An arginine on one strand of the CdiI immunity protein domain-containing protein offers a binder both a positive charge and a long side chain to lean against. The rest of this target site mixes aromatic rings with acidic groups, and the binder is a 115-residue nanobody.

Target sequence: MGFEGAVWRLMRQEELLGEIVIDEADFPWLNGRFVPTPTFSEVKPWFDASLALMEAEEYEQFDHAYERIADTLSLVAPSGPVAEFLLHISDDRAWFRWSDEPFGDG

Starting nanobody: QLQLVESGGGLVQAGGSMRLSCAASRNLRVDVWGWHRQAPGKQRELVAKIYNGLTYYADSVKGRFTISRDNTKNTVYLQMNSLKVEDTAVYYCAAQLLGTPKDYWGQGTQVTVSS

Folding the sequences together gives this model.
């Protein structure tokens, strides 16, 4: 899938919130260095909250907290936006998996 | 906590087939299932993964092995065809839960392919 060095972009509509420079792949996950723009501070609490809920294994609360990220933000591969994504950001690291089609019904 | 239970291993002749199964001990949502194997004296290696209908296979097993899952049973399978002696290994089930890249591992099941 993605190559090392590929740059993925986290967007709010047309506004860049940060870049992810890929340095590791472990299907289906990509890992990379997260380089935020100043505007990222407006959404950082969303990522902090969703990650904390995931780490606490509060999966229903995580699903609700993550909807804001999923509904508001876009993840853009070098080839274009993806249909759905699950992205965690902590400090200067990002790790994510994605789908070119909407996630299936669980 | 989460416990993975493999079954289906055993002894098989080269050229034969075998199906491994792995089930999670409780009803948690598994996002990524995987199979790994470790042959005597070698490091554990990835065999196959399945995620959201997409699959990945190691080159050494492509065309011979098929990973699949049953969402209603929280179970993953590995169908192994055209088995070779070099497929002899302990096979481990791996699972990643929703939102985390953390692997949970089963205890392993021995597959022995005799010539």
């Amino acid at each position: 899938m993605g190559f090392e060095g590929a740059v993925w972009r986290l967007m709010r509509q047309e506004e860049l919130l940060g870049e992810i420079v890929i340095d590791e792949a472990d299907f289906p996950w990509l890992n990379g260095r997260f380089v935020p723009t100043p505007t990222f501070s407006e959404v950082k609490p969303w990522f902090d909250a969703s990650l904390a809920l995931m780490e606490a294994e509060e999966y229903e609360q995580f699903d609700h907290a993550y909807e804001r990220i999923a509904d508001t933000l876009s993840l853009v591969a070098p080839s274009g936006p993806v249909a759905e994504f699950l992205l965690h950001i902590s400090d200067d690291r990002a790790w994510f998996r994605w789908s070119d089609e909407p996630f299936g019904d669980g | 906590q989460l416990q993975l239970v493999e079954s289906g291993g055993g002894l098989v002749q080269a050229g034969g087939s075998m199906r491994l199964s792995c089930a999670a001990s409780r009803n948690l949502r598994v996002d990524v299932w995987g199979w790994h194997r470790q042959a005597p004296g070698k490091q554990r290696e990835l065999v196959a993964k399945i995620y959201n209908g997409l699959t990945y296979y190691a080159d050494s097993v492509k065309g011979r092995f098929t990973i699949s899952r049953d969402n209603t049973k929280n179970t993953v399978y590995l169908q192994m065809n055209s088995l070779k002696v070099e497929d002899t290994a302990v096979y481990y089930c791996a699972a990643q839960l929703l939102g985390t890249p953390k692997d949970y591992w089963g205890q392993g099941t021995q597959v022995t392919v005799s010539s």

All structures and binding outcomes here come from computation, not measurement. Numbering is sequential along each chain and follows no antibody scheme. Residues belong to the nanobody unless marked as the target's.

At the start, D31 in CDR1 pairs with that arginine, target R97. CDR2 gathers around target F27, while CDR3 reaches target W29, W95 and their neighbours.

## Round 1: P101A

Problem: What happens when P101A replaces a rigid CDR3 proline with alanine?

Solution: Predicted affinity is about the same, so the starting design stays. Proline rests against target W29 and W95, whereas alanine reaches only the first. The second contact appears dispensable in this design.

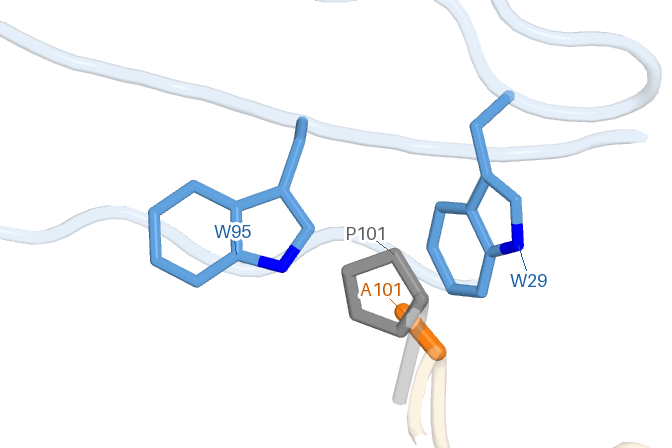
P101A beside target W29 and W95, with the old side chain gray, the new one orange and target residues blue. Throughout, dashed lines are the polar contacts of just the one model drawn; the description keeps to bonds found in a majority of the models.

## Round 2: D31E and Y51W

Problem: How does a longer CDR1 acid, D31E, fare together with a larger CDR2 ring, Y51W?

Solution: The pair ranks level with the start and is set aside. Glutamate keeps the packing and salt bridge with target R97. Tryptophan adds contact with target F103 but gives up tyrosine's hydrogen bond to target R97, and N52 loses its bond to target S99. These changes may cancel out.

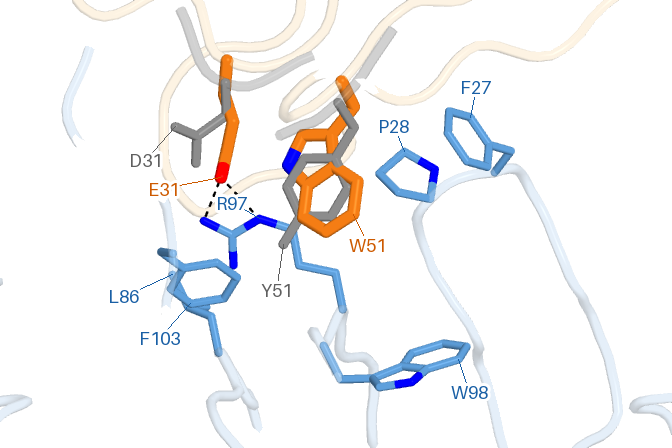
Y51W and D31E with target F27, P28, R97 and F103.

## Round 3: Y51F and L98Y

Problem: Y51F removes a hydroxyl in CDR2, and L98Y adds a ring in CDR3. What follows?

Solution: A predicted gain, and both mutations carry forward. F51 loses the hydrogen bond to target R97 but still lies against target F27, P28 and R97, and now F103. Y98 keeps leucine's contact with target L86 and adds target R97 and F103. D31 retains only its salt bridge. Broader aromatic packing plausibly outweighs the losses, though neither mutation can be credited alone.

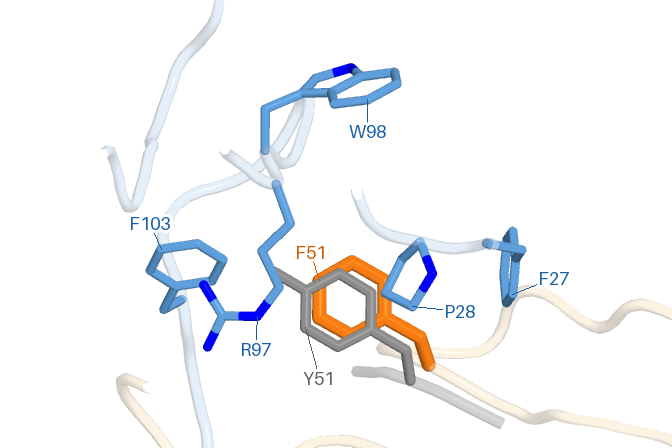
Y51F among target F27, P28, R97 and F103.

## Round 4: D31E

Problem: What does D31E do by itself in the best design so far?

Solution: It is expected to enhance affinity and is kept. Longer by one carbon, glutamate both pairs with target R97 and lies against it. Y98 exchanges target R97 for target F62, and R29 gains a salt bridge to target D63. The extra reach may let the neighbouring side chains settle more favorably.

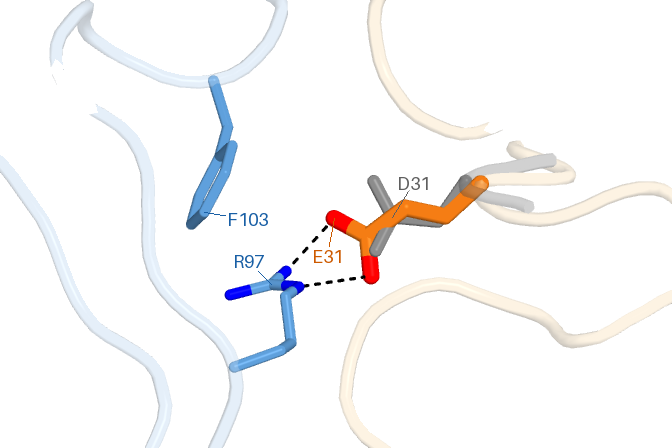
D31E near target R97 and F103.

## Round 5: P101M

Problem: How does a flexible methionine in CDR3, P101M, compare with proline?

Solution: It ranks lower, so proline stays. Both residues touch target W29 and W95, but with methionine R29 loses its salt bridge to target D63 and F51 leaves target F103. The longer side chain may shift the nanobody's seating.

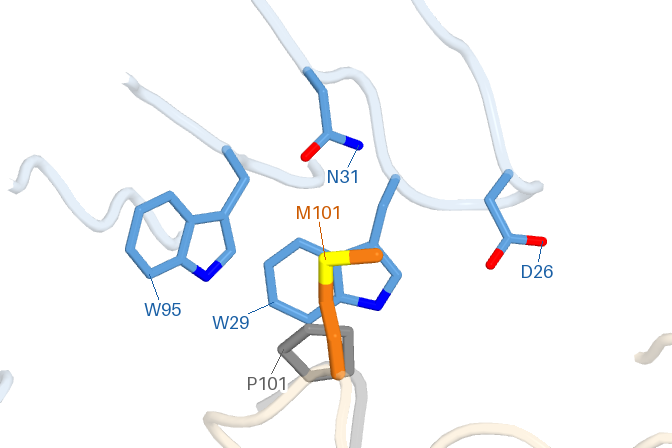
P101M beside target W29, N31 and W95.

## Round 6: P101L

Problem: What about a branched side chain at the same position, P101L?

Solution: The predicted loss is large, and leucine is dropped. It meets target W29 and W95 just as proline does, so the contacts do not explain the result.

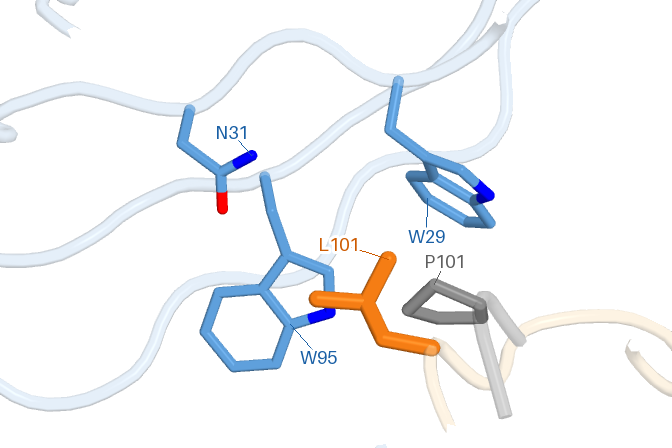
P101L with target W29, N31 and W95.

## Round 7: T100Y

Problem: T100Y turns a small CDR3 residue into an aromatic one. How does the ranking respond?

Solution: The design ranks lower, and threonine remains. Tyrosine preserves the contact with target M54 and also reaches target E55. Touching more surface is evidently not enough, perhaps because the ring fits awkwardly.

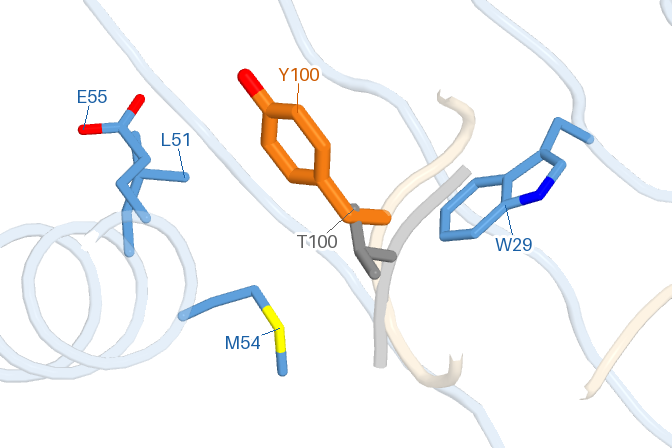
T100Y near target M54 and E55.

## Round 8: K49H

Problem: What is the effect of K49H, a change from lysine to histidine in CDR2?

Solution: It is expected to reduce affinity sharply and is rejected. Lysine forms a salt bridge with target D26 and a hydrogen bond to the backbone of target F27. Histidine, shorter and usually uncharged, makes neither, though it still touches target F27. L54 also parts from target F27, and P101 from target W95, suggesting that lysine anchors more than its own patch.

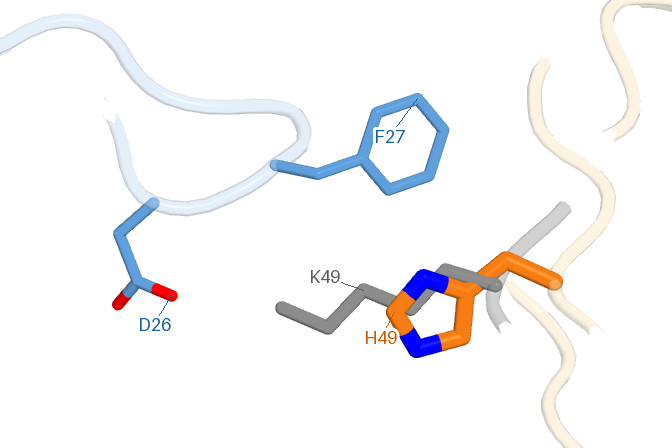
K49H beside target D26 and F27.

## Round 9: T55Y and T100F

Problem: What comes of replacing two threonines with rings, T55Y in CDR2 and T100F in CDR3?

Solution: Binding becomes less likely, by the model, and neither is kept. Position 55 only grazes target F27 either way, position 100 stays on target M54, and E31 gains contact with target F103. These contacts do not account for the loss. A ring at 100 may again be unwelcome, but the pair leaves that open.

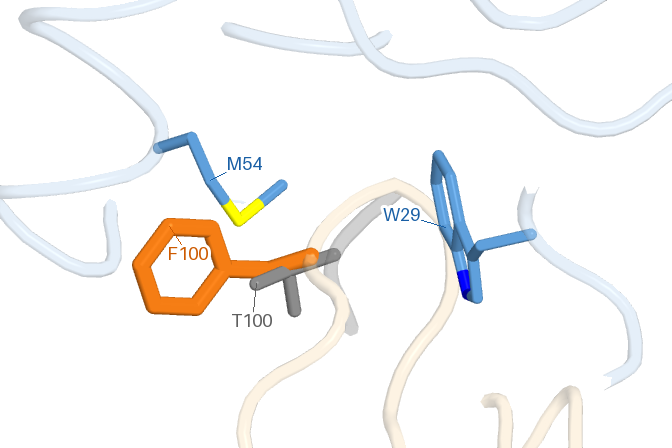
T100F with target W29 and M54.

## Round 10: R29T and Q96L

Problem: R29T removes a CDR1 charge, while Q96L makes a CDR3 side chain nonpolar. How do they fare?

Solution: They rank far lower and are discarded. Beforehand, R29 pairs with target D63 and Q96 hydrogen-bonds to target W29. The variant cannot be placed reliably on the target, so its contacts are unknown. Losing those polar links is a plausible cause, with each mutation's share unresolved.

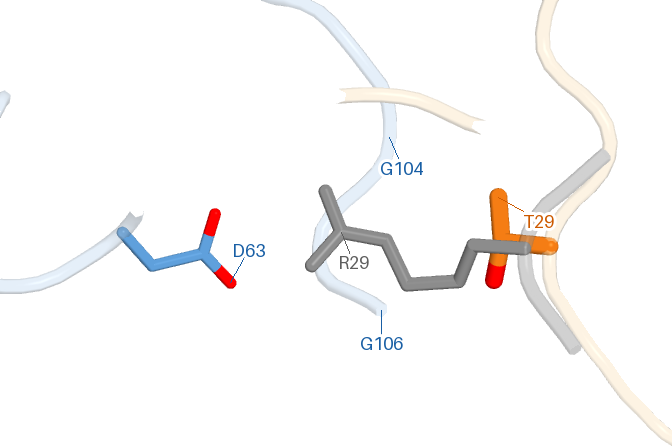
R29T laid onto the earlier design's pose, with target D63, G104 and G106.

## Round 11: N52R

Problem: What happens when N52R puts a long, positive side chain into CDR2?

Solution: The model finds binding more likely, and R52 joins the best design so far. Asparagine offers just a hydrogen bond to target S99. Arginine keeps it, forms a salt bridge with target E84, bonds to the backbone of target E101 and lies along target S99 and F103. These additions seem to outweigh the nearby positive charge of target R97 and the loss of F51's contact with target F103.

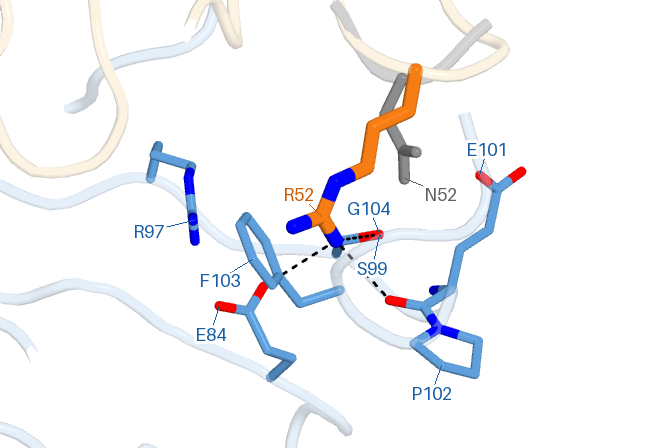
N52R among target E84, R97, S99, E101 and F103.

## Round 12: P101W

Problem: How does CDR3 respond to the largest side chain, with P101W?

Solution: Predicted affinity falls, so proline is retained. Tryptophan holds on to target W29 and W95 and adds target L51 and H88. Since alanine is tolerated in the starting design and all the larger replacements rank lower, space here may be limited. Size alone, however, does not explain leucine's especially steep drop.

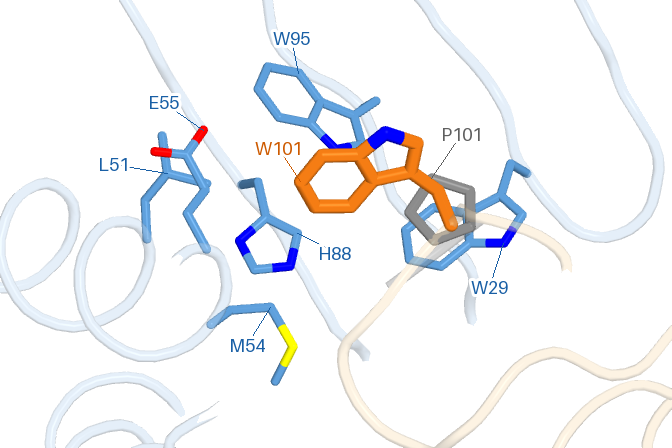
P101W with target W29, L51, H88 and W95.

## Round 13: R29K

Problem: R29K trades one positive residue for another in CDR1. Where does it rank?

Solution: Lower, and arginine stays. R29 lies against target Y59 and forms a salt bridge with target D63, while lysine merely brushes that acid. Arginine's reach and broad, flat tip probably matter beyond its charge.

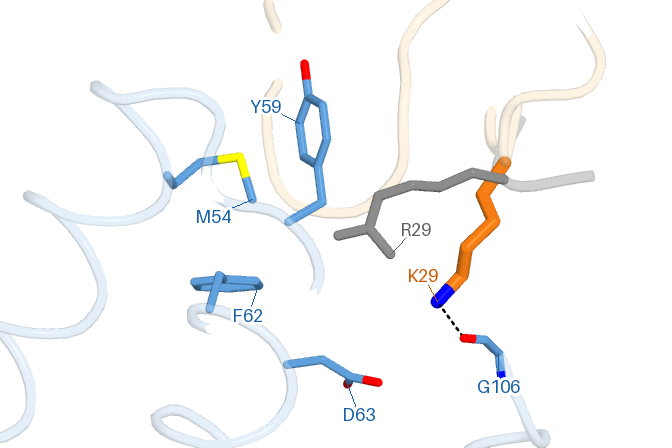
R29K near target Y59, F62 and D63.

## Round 14: R29F

Problem: What does an aromatic ring do at that position, with R29F?

Solution: It brings a predicted loss and is not adopted. Phenylalanine gives up target Y59 and D63 and finds no lasting partner. Y98 picks up a hydrogen bond to target D63, which apparently does not compensate.

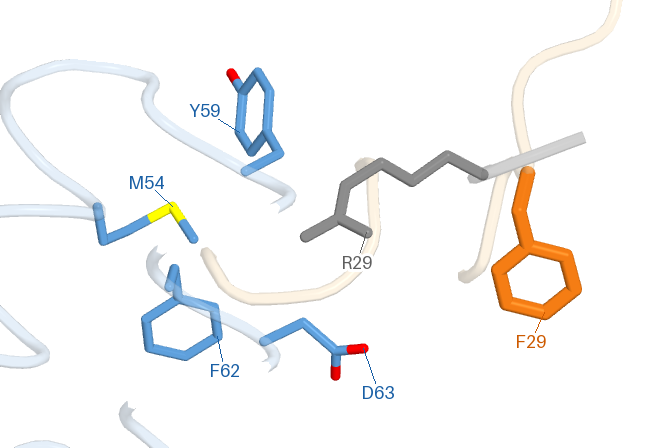
R29F with target Y59, F62 and D63.

## Round 15: E31Y and K49R

Problem: What results from E31Y in CDR1 combined with the charge-preserving K49R in CDR2?

Solution: The pair is expected to reduce affinity greatly, and both are dropped. E31 and K49 form salt bridges with target R97 and D26, respectively, but the variant has no dependable modelled position to compare. Tyrosine lacks the negative charge, and arginine may not fit where lysine does. Either or both could be responsible.

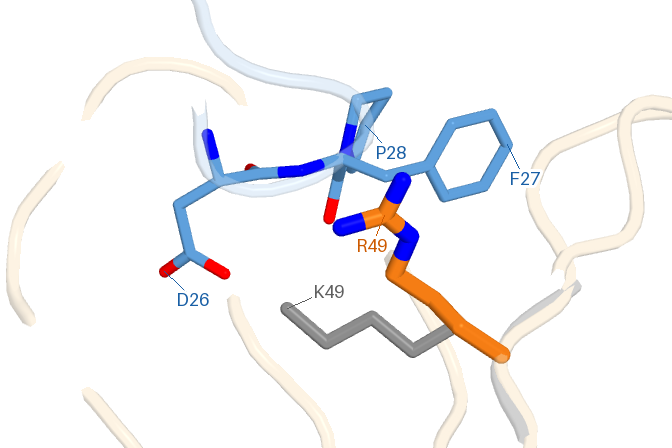
K49R laid onto the earlier design's pose, beside target D26, F27 and P28.

## Round 16: Y98F and G99A

Problem: In CDR3, Y98F removes a hydroxyl and G99A adds a methyl group. What is the net effect?

Solution: The design is less likely to bind, by the model, so Y98 and G99 remain. The ring keeps target F62 but trades target L86 and F103 for target Y59 and D63. Alanine preserves the backbone hydrogen bond to target H88 and adds contact with target M54 and F62, while E31 stops packing against target R97. The ring's relocation may be the cost, and either mutation could drive it.

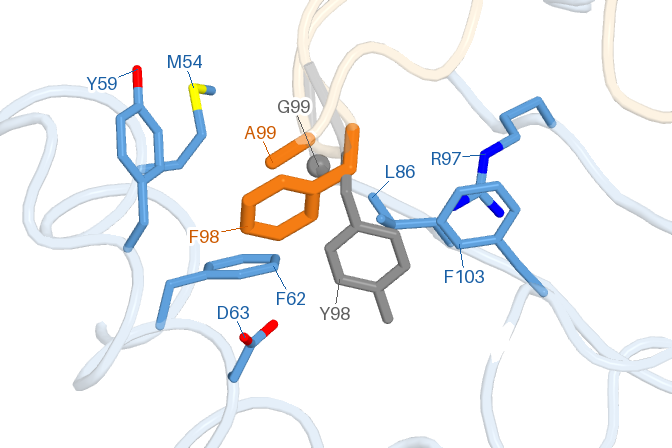
Y98F and G99A among target M54, Y59, F62, D63, L86 and F103.

## Round 17: Q96M

Problem: How does Q96M, a nonpolar CDR3 replacement of similar length, affect the design?

Solution: It ranks lower, leaving glutamine in place. The hydrogen bond to target W29 disappears, and methionine only skims target D26 through W29. Y98 loses target F103, T100 loses target M54, and the nanobody's D103 comes close to the like-charged target D26. Glutamine's bond may help position the whole loop.

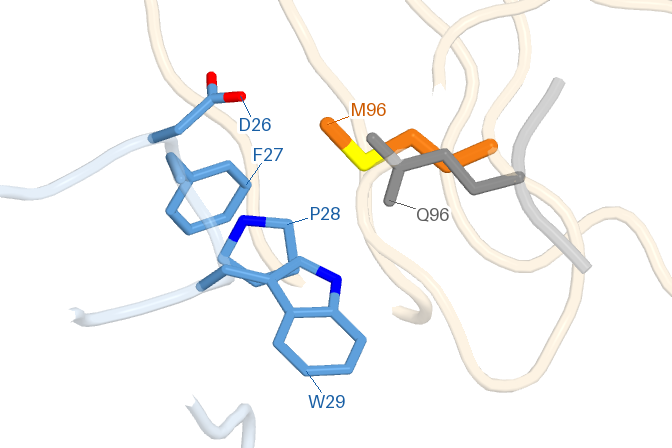
Q96M beside target D26, F27, P28 and W29.

## What the target wants

The best design overall comes from round 11. It carries D31E, Y51F, N52R and L98Y, ranks far higher than the start and has a confidently predicted interface.

Final nanobody: QLQLVESGGGLVQAGGSMRLSCAASRNLRVEVWGWHRQAPGKQRELVAKIFRGLTYYADSVKGRFTISRDNTKNTVYLQMNSLKVEDTAVYYCAAQLYGTPKDYWGQGTQVTVSS

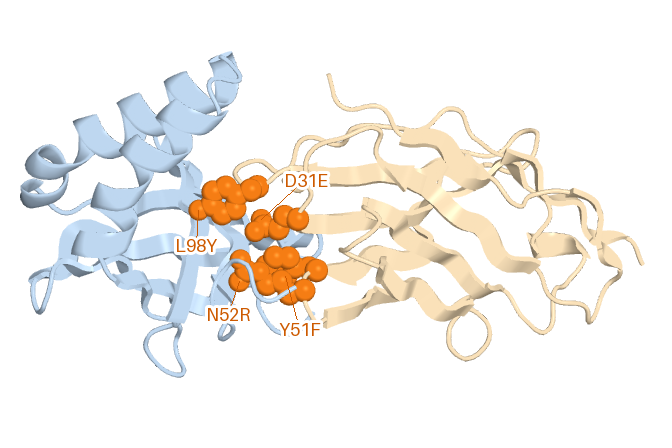
The whole final complex, with the target pale blue, the nanobody pale orange and side chains that differ from the start as orange spheres.

The predictions favor charged side chains with suitable reach and shape: R29 for target D63, E31 for target R97, K49 for target D26 and R52 for target E84. They also favor F51 and Y98, introduced together, with the first ring against target F27, P28 and R97 and the second against target F62, L86 and F103. Elsewhere in CDR3, they prefer a polar Q96 bonding to target W29, with compact residues at 99 to 101 facing target H88, M54, W29 and W95.

The predictions argue against bulky side chains at 100 and 101, against giving up the polar links at 29, 49 and 96, and against assuming that lysine can stand in for arginine at 29. On this surface, extra contacts alone do not ensure a predicted gain.